Engineer: How does an antibody grip helices where greasy leucines and isoleucines lie among glutamines that need hydrogen-bond partners? That is the problem on this YlbF family regulator from a Bacillota bacterium.

The target is: MSVKEKAKDLALSIKESEEFRNLKSAEARLSLDPGAQDLLLELKQKQHRILLAQQTGQQIQEAEIKAIEQLQTQLKLNTTLQALQKAQGELEKLMQEVNETIARELAQ

The starting Fv is: VH: QVQLQESGPGLVKPSETLSLTCSISGVSVSSSQWSWIRQSPGKGLEWIGYIYGGGNANYNPSLKSRLTISVDTSKNQFSLKITSVTAADTAVYYCASDRPLLLNTLAYWGQGTPVTVSS VL: EIVLTQSPATLSVSPGGRASLSCRASQSVYFFLSWYQQKPGQAPRLVIYGSSDLATDISPRFSGSRSGTDFNLTISRMQSGDFAVYFCQQIYKLPRTFGQGTKLEIK

The two are predicted to dock like this:
């Protein structure tokens, strides 16, 4: 069996993992949750304004910092976004473990 | 899910240009902020710069005159060039991305690629 | 630029013990401070963001705190996987900067 064929089998195994299924489920849940979508968009917009202020040397207003803090609290209470964040992190951890295993075996 | 992988030559001669590419999968390069970070025994972790996918780059002032960070949307990649390299540019180079839900901290990292500047 | 000074440079802790790592910012960064764990041969991994919030899939044995410009990472009941180098980072002002690291090693 070729290296490419083994890599395809690995990808299929990843797709069958709980981590991958949870990510797909969380993405589907987000696509059906306008409230969660609006919260995520608002966070991105506020963070973008902070980024622009940093790039132009403008003062970041303390009210904007507080607004981000309050919005983050709302995001942590949103179960759709929590599920997405958790699923993203778990799949990233799985992928890191796969990469580490490959690197370890190559170094033997 | 976002995956990042650095590529480029591991050995670069002094005074030449270091050139690295970060390949991105799972998301469009246009949709996020992308950073280059390097790590050396003498200086630890050093933020090099970032680019937002629309092409606005911001550079660490200590390196600014020698840096270019750019995006190739057709290949879903972003790149780093450092001109006139010296031994001080020897490091492991990482590409990384923020996540808005994590307050734009660097949640996604590539594996890192070692680069040595030597004759 | 904002300098982050970590202390101690090296901390020795017995398994099952408790570690406390310090990061001091040279000026206010509000809550825009994060902590990363790095094991040999690996990229850094996010542990704490927003000064005190656990990153995804990070054990609640990790906690972060802030008092003004002083930030702490505490790891309770140390396990073998916790022995690593830890870096703080600020993203409040450009250039984004890291602390020099604290090596947490087995006593």
């Amino acid at each position: 069996m070729s290296v490419k064929e083994k890599a395809k089998d690995l990808a299929l195994s990843i797709k069958e993992s709980e981590e991958f299924r949870n990510l797909k489920s969380a993405e589907a849940r987000l696509s059906l949750d306008p409230g969660a979508q609006d919260l995520l968009l608002e966070l991105k917009q506020k963070q973008h304004r902070i980024l622009l202020a940093q790039q132009t040397g403008q003062q970041i207003q303390e009210a904007e910092i507080k607004a981000i803090e309050q919005l983050q609290t709302q995001l942590k209470l949103n179960t759709t976004l929590q599920a997405l964040q958790k699923a993203q992190g778990e799949l990233e951890k799985l992928m890191q473990e796969v990469n580490e295993t490959i690197a370890r075996e190559l170094a033997q | 899910q976002v995956q990042l992988q650095e590529s480029g030559p591991g050995l670069v001669k002094p005074s030449e240009t270091l050139s690295l590419t970060c390949s991105i999968s799972g998301v469009s390069v246009s949709s996020s902020q992308w950073s280059w970070i390097r790590q050396s025994p003498g200086k630890g972790l050093e933020w090099i710069g970032y680019i937002y996918g629309g092409g606005n780059a911001n550079y660490n002032p200590s390196l600014k005159s020698r840096l270019t960070i750019s995006v190739d949307t057709s290949k879903n990649q972003f790149s780093l060039k450092i001109t006139s390299v010296t031994a001080a540019d020897t490091a492991v180079y990482y590409c990384a991305s923020d996540r808005p839900l994590l307050l734009n901290t660097l949640a996604y990292w590539g594996q890192g690629t070692p680069v040595t500047v030597s004759s | 630029e904002i300098v982050l000074t970590q202390s101690p440079a090296t901390l020795s802790v017995s398994p099952g013990g408790r570690a406390s790592l310090s990061c001091r910012a040279s000026q206010s960064v509000y809550f825009f401070l994060s902590w990363y764990q790095q094991k040999p041969g690996q990229a850094p991994r996010l542990v704490i963001y927003g000064s005190s919030d656990l990153a995804t899939d990070i054990s609640p044995r990790f906690s972060g705190s802030r008092s003004g410009t002083d930030f702490n990472l505490t790891i309770s009941r140390m396990q073998s996987g916790d022995f690593a180098v830890y870096f703080c980072q600020q993203i409040y002002k450009l250039p984004r900067t890291f602390g020099q690291g604290t090596k947490l090693e087995i006593k």

Analyst: All structures and binding effects here are computed, not measured. Numbering is sequential along each chain, and each trial is compared with the parent sequence, the best design so far.

Engineer: How does it bind with asparagine in place of heavy-chain Arg99 and phenylalanine in place of light-chain Tyr92?

Analyst: More tightly, by prediction, so both mutations stay. In CDR-H3, arginine only grazes the target, while the shorter asparagine hydrogen-bonds to target Gln88. In CDR-L3, phenylalanine keeps the backbone bond to target Gln54 and extends its packing from Ile60 to Ile65.

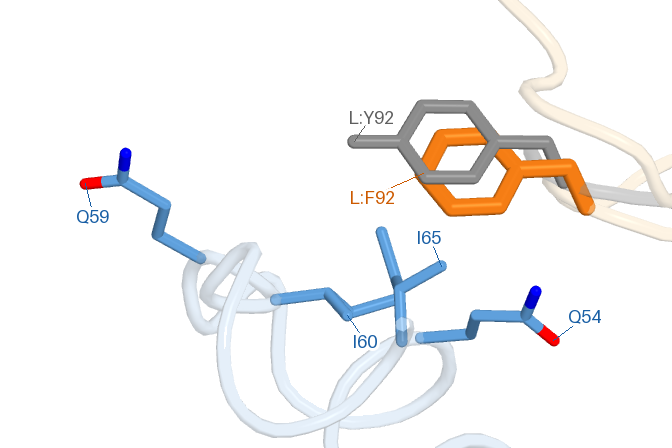
Phenylalanine (orange) in place of light-chain Tyr92 (gray), with target Gln54, Ile60 and Ile65 (blue). Each close-up shows one of several predicted models, with close polar atoms joined by dashes; a bond that most other predictions lack is treated as absent in the text.

Engineer: Do phenylalanine in place of heavy-chain Leu101, leucine in place of heavy-chain Asn104 and proline in place of light-chain Ile91 compromise recognition?

Analyst: No, predicted recognition improves, and all three carry forward. Phe101 occupies leucine's hydrophobic patch, gaining target Leu81 but losing Leu75. Position 104 trades polar target Gln47 for nonpolar Ile50, and Pro91 makes a backbone bond to target Gln54.

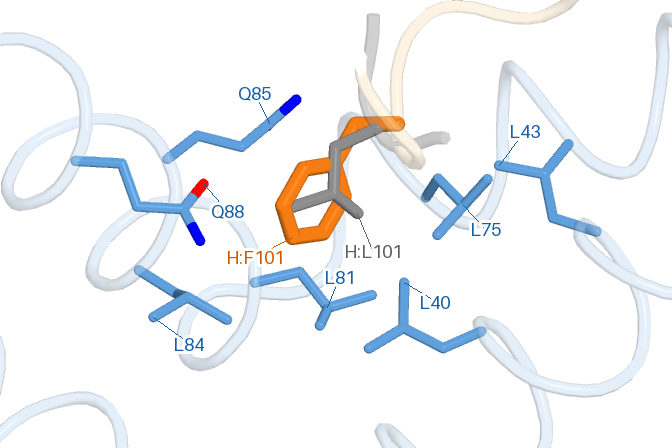
Phenylalanine in place of heavy-chain Leu101, with target Leu40, Leu81 and Leu84.

Engineer: Would affinity mature with heavy-chain glycine in place of Ser32, asparagine in place of Gly53 and valine in place of Pro100, plus alanine in place of light-chain Leu94?

Analyst: Yes, modelled affinity rises, giving a new parent sequence. Where proline hardly reaches, Val100 contacts target Leu40, Leu43 and Lys44 and bonds to Gln47 through its backbone, perhaps helped by losing proline's ring. The other mutations change little in their own contacts, though none is tested alone.

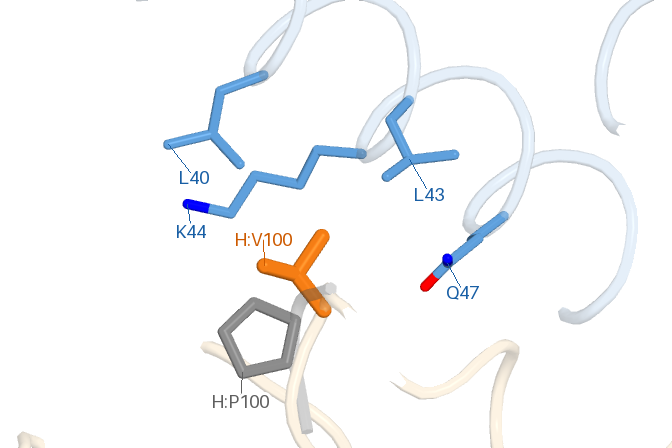
Valine in place of heavy-chain Pro100, with target Leu43, Lys44 and Gln47.

Engineer: Describe binding with phenylalanine in place of heavy-chain Leu104, plus light-chain leucine in place of Phe32 and glycine in place of Arg96.

Analyst: It is predicted to be far weaker. Phe104 still packs, but Leu32 loses the ring's contacts with target Ile50 and Ile68, and Gly96 drops a hydrogen bond to target Gln54.

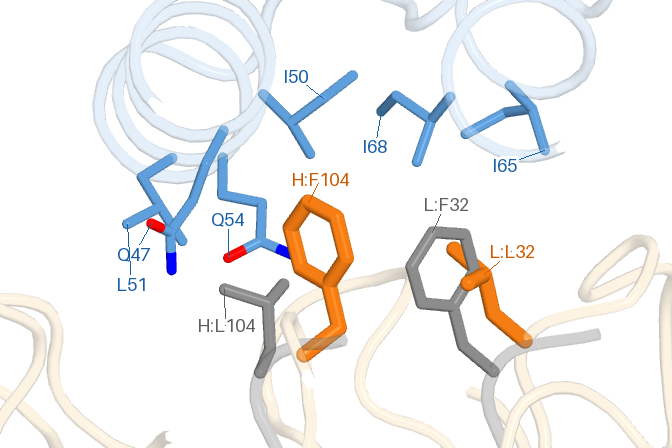
Phenylalanine in place of heavy-chain Leu104 and leucine in place of light-chain Phe32, with target Ile50 and Ile68.

Engineer: Does recognition suffer with lysine in place of heavy-chain Phe101, plus light-chain isoleucine in place of Phe31 and phenylalanine in place of Tyr49?

Analyst: Yes, severely, in the prediction. Lysine keeps only Leu40 of the target's leucine cluster, which probably disfavors charge. Ile31 loses target Ile65 and Ile68, and Phe49, lacking the hydroxyl, loses the bond to target Gln85.

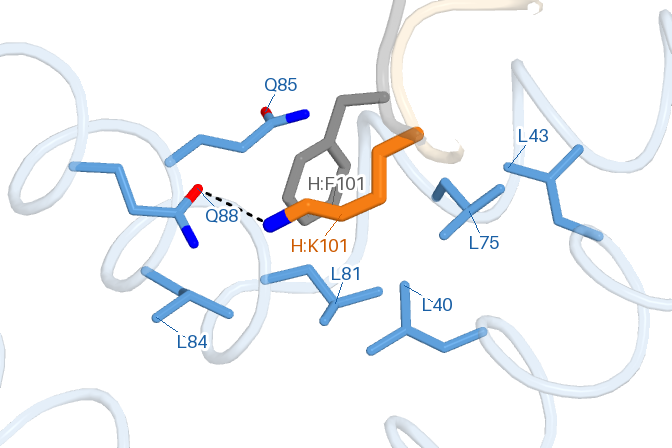
Lysine in place of heavy-chain Phe101, with target Leu40, Leu75 and Leu84.

Engineer: Is affinity matured by isoleucine in place of heavy-chain Tyr52, plus light-chain arginine in place of Tyr30 and isoleucine in place of Phe32?

Analyst: No, computed affinity erodes sharply. The parent's rings cover target His48, Leu51, Ile50, Ile65 and Ile68. The variant cannot be placed reliably, so its contacts offer no explanation.

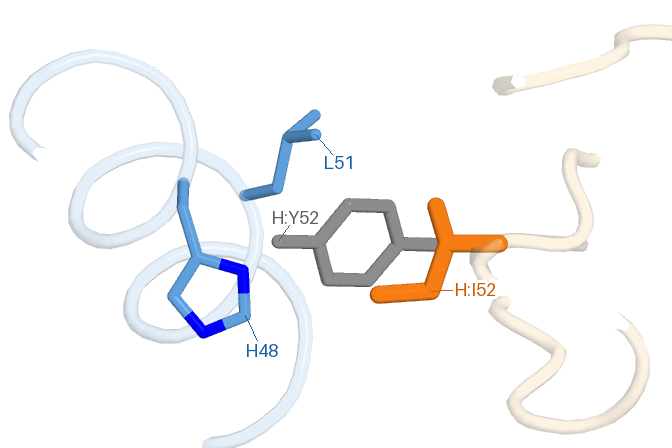
Isoleucine in place of heavy-chain Tyr52, overlaid on the parent's pose, with target His48 and Leu51.

Engineer: How does it bind with heavy-chain methionine in place of Phe101 and histidine in place of Leu102, plus proline in place of light-chain Phe31?

Analyst: More weakly, by prediction. Met101 retains phenylalanine's contacts and position 102 stays marginal. Suspicion therefore falls on Pro31 in CDR-L1, which gives up target Ile65 and Ile68, although contacts elsewhere also disappear.

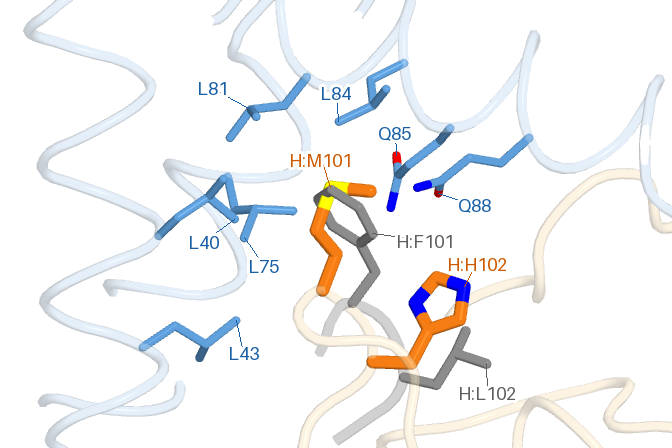
Heavy-chain methionine in place of Phe101 and histidine in place of Leu102, with target Leu84 and Gln85.

Engineer: Is recognition compromised by arginine in place of heavy-chain Tyr52, plus light-chain methionine in place of Tyr49 and phenylalanine in place of Asp53?

Analyst: Yes, modelled recognition is much poorer. Arg52 exchanges a bond to target His48 for one to Gln55. Met49 loses the bond to target Gln85, and Phe53 rests against target Lys76 without aspartate's salt bridge.

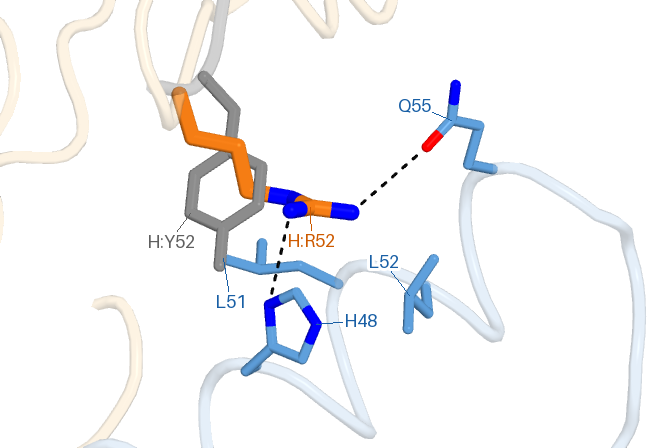
Arginine in place of heavy-chain Tyr52, with target His48, Leu51 and Gln55.

Engineer: Would heavy-chain isoleucine in place of Phe101 and tryptophan in place of Tyr108, plus leucine in place of light-chain Tyr49, mature affinity?

Analyst: No, expected affinity falls steeply. Ile101 loses the target's leucines, perhaps because branching near the backbone fits poorly. Trp108 only brushes target Glu92, where tyrosine packs, and Leu49 cannot keep the bond to target Gln85.

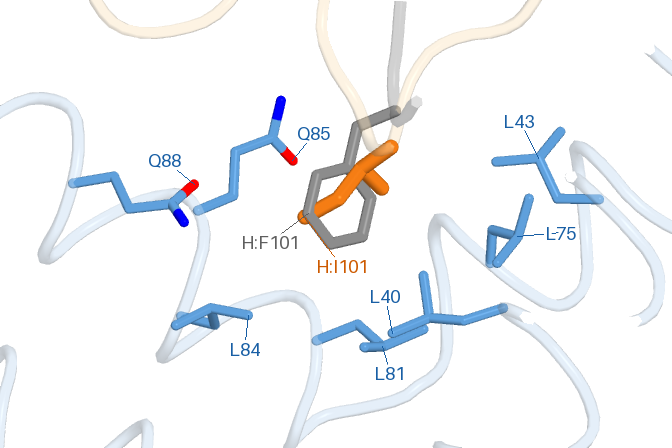
Isoleucine in place of heavy-chain Phe101, with target Leu75, Leu84 and Gln85.

Engineer: Describe binding with heavy-chain proline in place of Ala57 and leucine in place of Phe101, plus threonine in place of light-chain Arg96.

Analyst: It is predicted to be tighter, and this becomes the parent sequence. The contacts don't readily explain why. Leu101 keeps target Leu75, Leu84 and Gln85 but loses Leu40 and Leu81; Thr96 loses the bond to target Gln54, and Pro57 makes no lasting contact. Gains elsewhere, including light-chain Thr56 bonding to the backbone of target Gln85, may compensate.

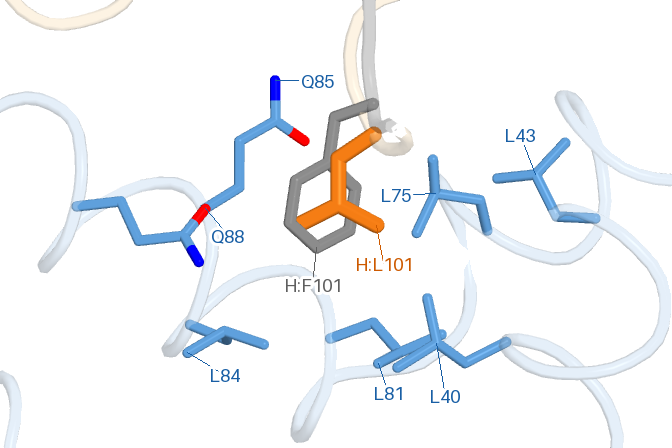
Leucine in place of heavy-chain Phe101, with target Leu75, Leu84 and Gln85.

Engineer: Does recognition suffer with heavy-chain asparagine in place of Gln33, phenylalanine in place of Val100 and glycine in place of Leu101, plus leucine in place of light-chain Ala94?

Analyst: Yes, predicted recognition suffers greatly. Glycine has no side chain for the leucine patch, Phe100 moves onto target Leu84 and Gln85 without valine's bond to Gln47, and the antibody shifts position.

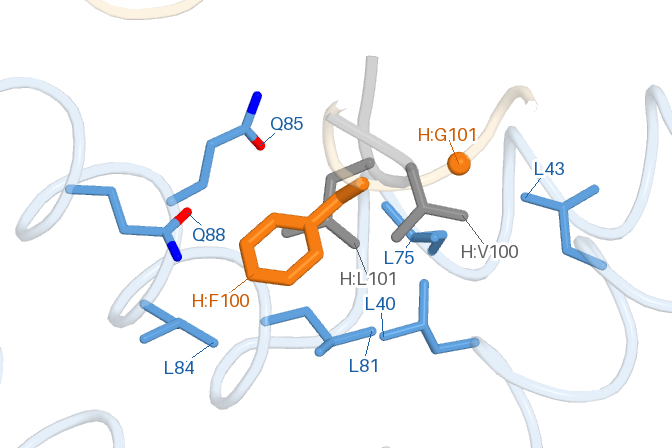
Heavy-chain phenylalanine in place of Val100 and glycine in place of Leu101, with target Leu40 and Leu84.

Engineer: Would heavy-chain isoleucine in place of Asn56, histidine in place of Leu101 and glutamate in place of Leu103 count as affinity-maturing?

Analyst: No, computed affinity is far lower. No dependable arrangement emerges, so it is only an inference that polar side chains poorly replace the leucines against target Leu75, Leu84 and Gln72.

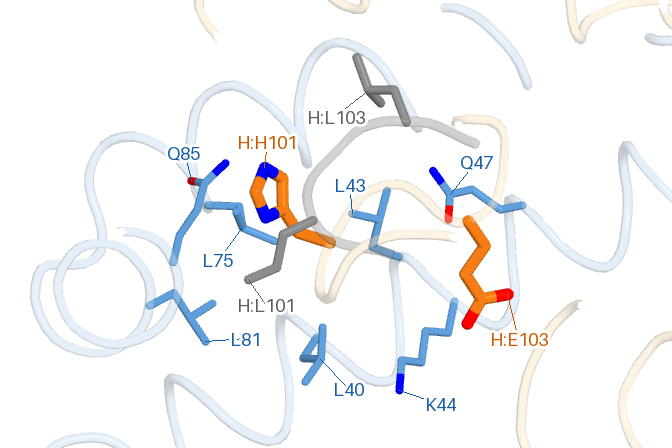
Heavy-chain histidine in place of Leu101 and glutamate in place of Leu103, with target Leu43 and Leu75.

Engineer: How does it bind with heavy-chain arginine in place of Asn99, proline in place of Val100 and asparagine in place of Leu104?

Analyst: Far more weakly, by prediction. Restoring these starting residues removes the bond to target Gln88, valine's packing and leucine's contact with target Ile50. A new salt bridge from Arg99 to target Glu92 apparently cannot compensate, which supports the earlier CDR-H3 mutations as a group.

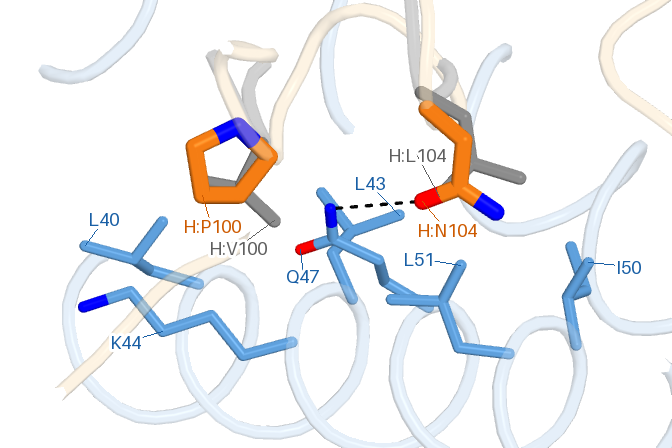
Heavy-chain asparagine in place of Leu104 and proline in place of Val100, with target Gln47 and Ile50.

Engineer: Do heavy-chain threonine in place of Leu103 and tryptophan in place of Leu104 compromise recognition?

Analyst: Yes, modelled recognition declines. Thr103 leaves target Gln72 for Leu43 and Gln47. Trp104 reaches more widely but loses target Leu51 and the backbone bond to Gln47. CDR-H2 also loses hydrogen bonds, so the extra bulk may displace neighbors.

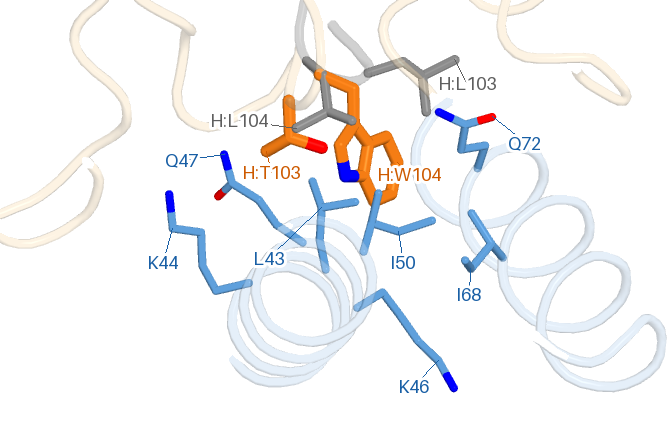
Heavy-chain tryptophan in place of Leu104 and threonine in place of Leu103, with target Gln47, Ile50 and Gln72.

Engineer: Would leucine in place of heavy-chain Tyr108 and arginine in place of light-chain Tyr49 mature affinity?

Analyst: No, predicted affinity drops heavily. Leu108 still meets target Glu92, but Arg49 loses the bond to target Gln85. Every replacement of this framework tyrosine accompanies a large loss, suggesting it matters, though it never changes alone.

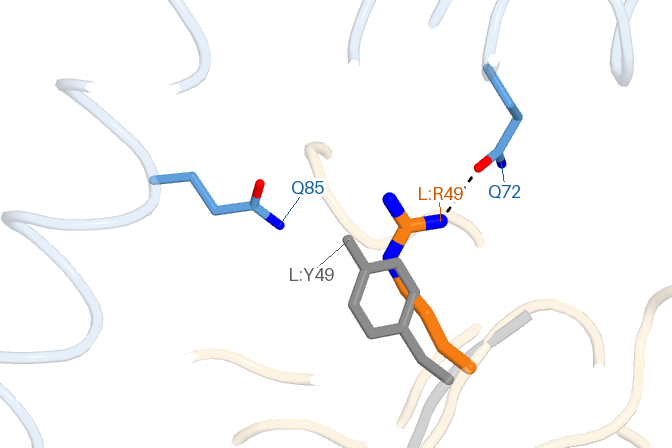
Arginine in place of light-chain Tyr49, with target Gln72 and Gln85.

Engineer: Which design comes out best?

Analyst: The parent sequence from the tenth trial, predicted to bind far better than the start: VH: QVQLQESGPGLVKPSETLSLTCSISGVSVSSGQWSWIRQSPGKGLEWIGYIYNGGNPNYNPSLKSRLTISVDTSKNQFSLKITSVTAADTAVYYCASDNVLLLLTLAYWGQGTPVTVSS VL: EIVLTQSPATLSVSPGGRASLSCRASQSVYFFLSWYQQKPGQAPRLVIYGSSDLATDISPRFSGSRSGTDFNLTISRMQSGDFAVYFCQQPFKAPTTFGQGTKLEIK

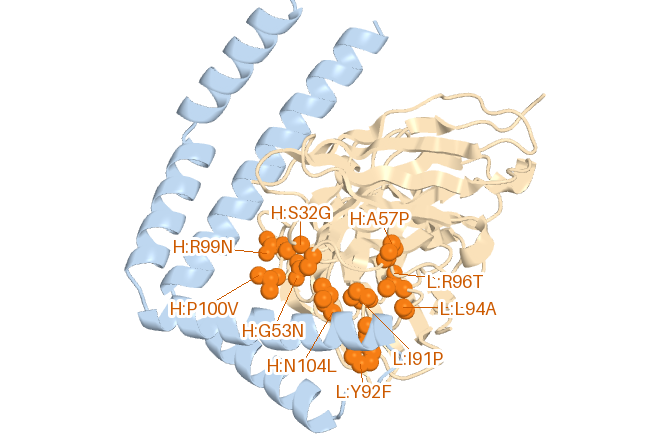
The final complex, with target pale blue, binder pale orange and side chains that differ from the start as orange spheres.

Engineer: What does this target want from a binder?

Analyst: The predictions favor a hydrophobic heavy-chain CDR-H3 of moderate bulk: Val100 against target Leu43 and Lys44, Leu101 in the leucine cluster, and Leu104 against target Ile50 and Leu51. Phenylalanine also fits at 101. Around these they favor rings, with light-chain Phe31, Phe32 and Phe92 over the target's isoleucines, and heavy-chain Tyr50 and Tyr52 on target Leu51.

They also favor partners for the polar groups: heavy-chain Asn99 for target Gln88, light-chain Tyr49 for target Gln85, light-chain Asp53 for target Lys76, and loop backbones for target Gln47 and Gln54. They argue against polar residues, glycine or isoleucine at heavy-chain 101, large rings at heavy-chain 104, and stripping away the surrounding aromatics. Since the mutations always come in groups, each single-position preference remains an inference.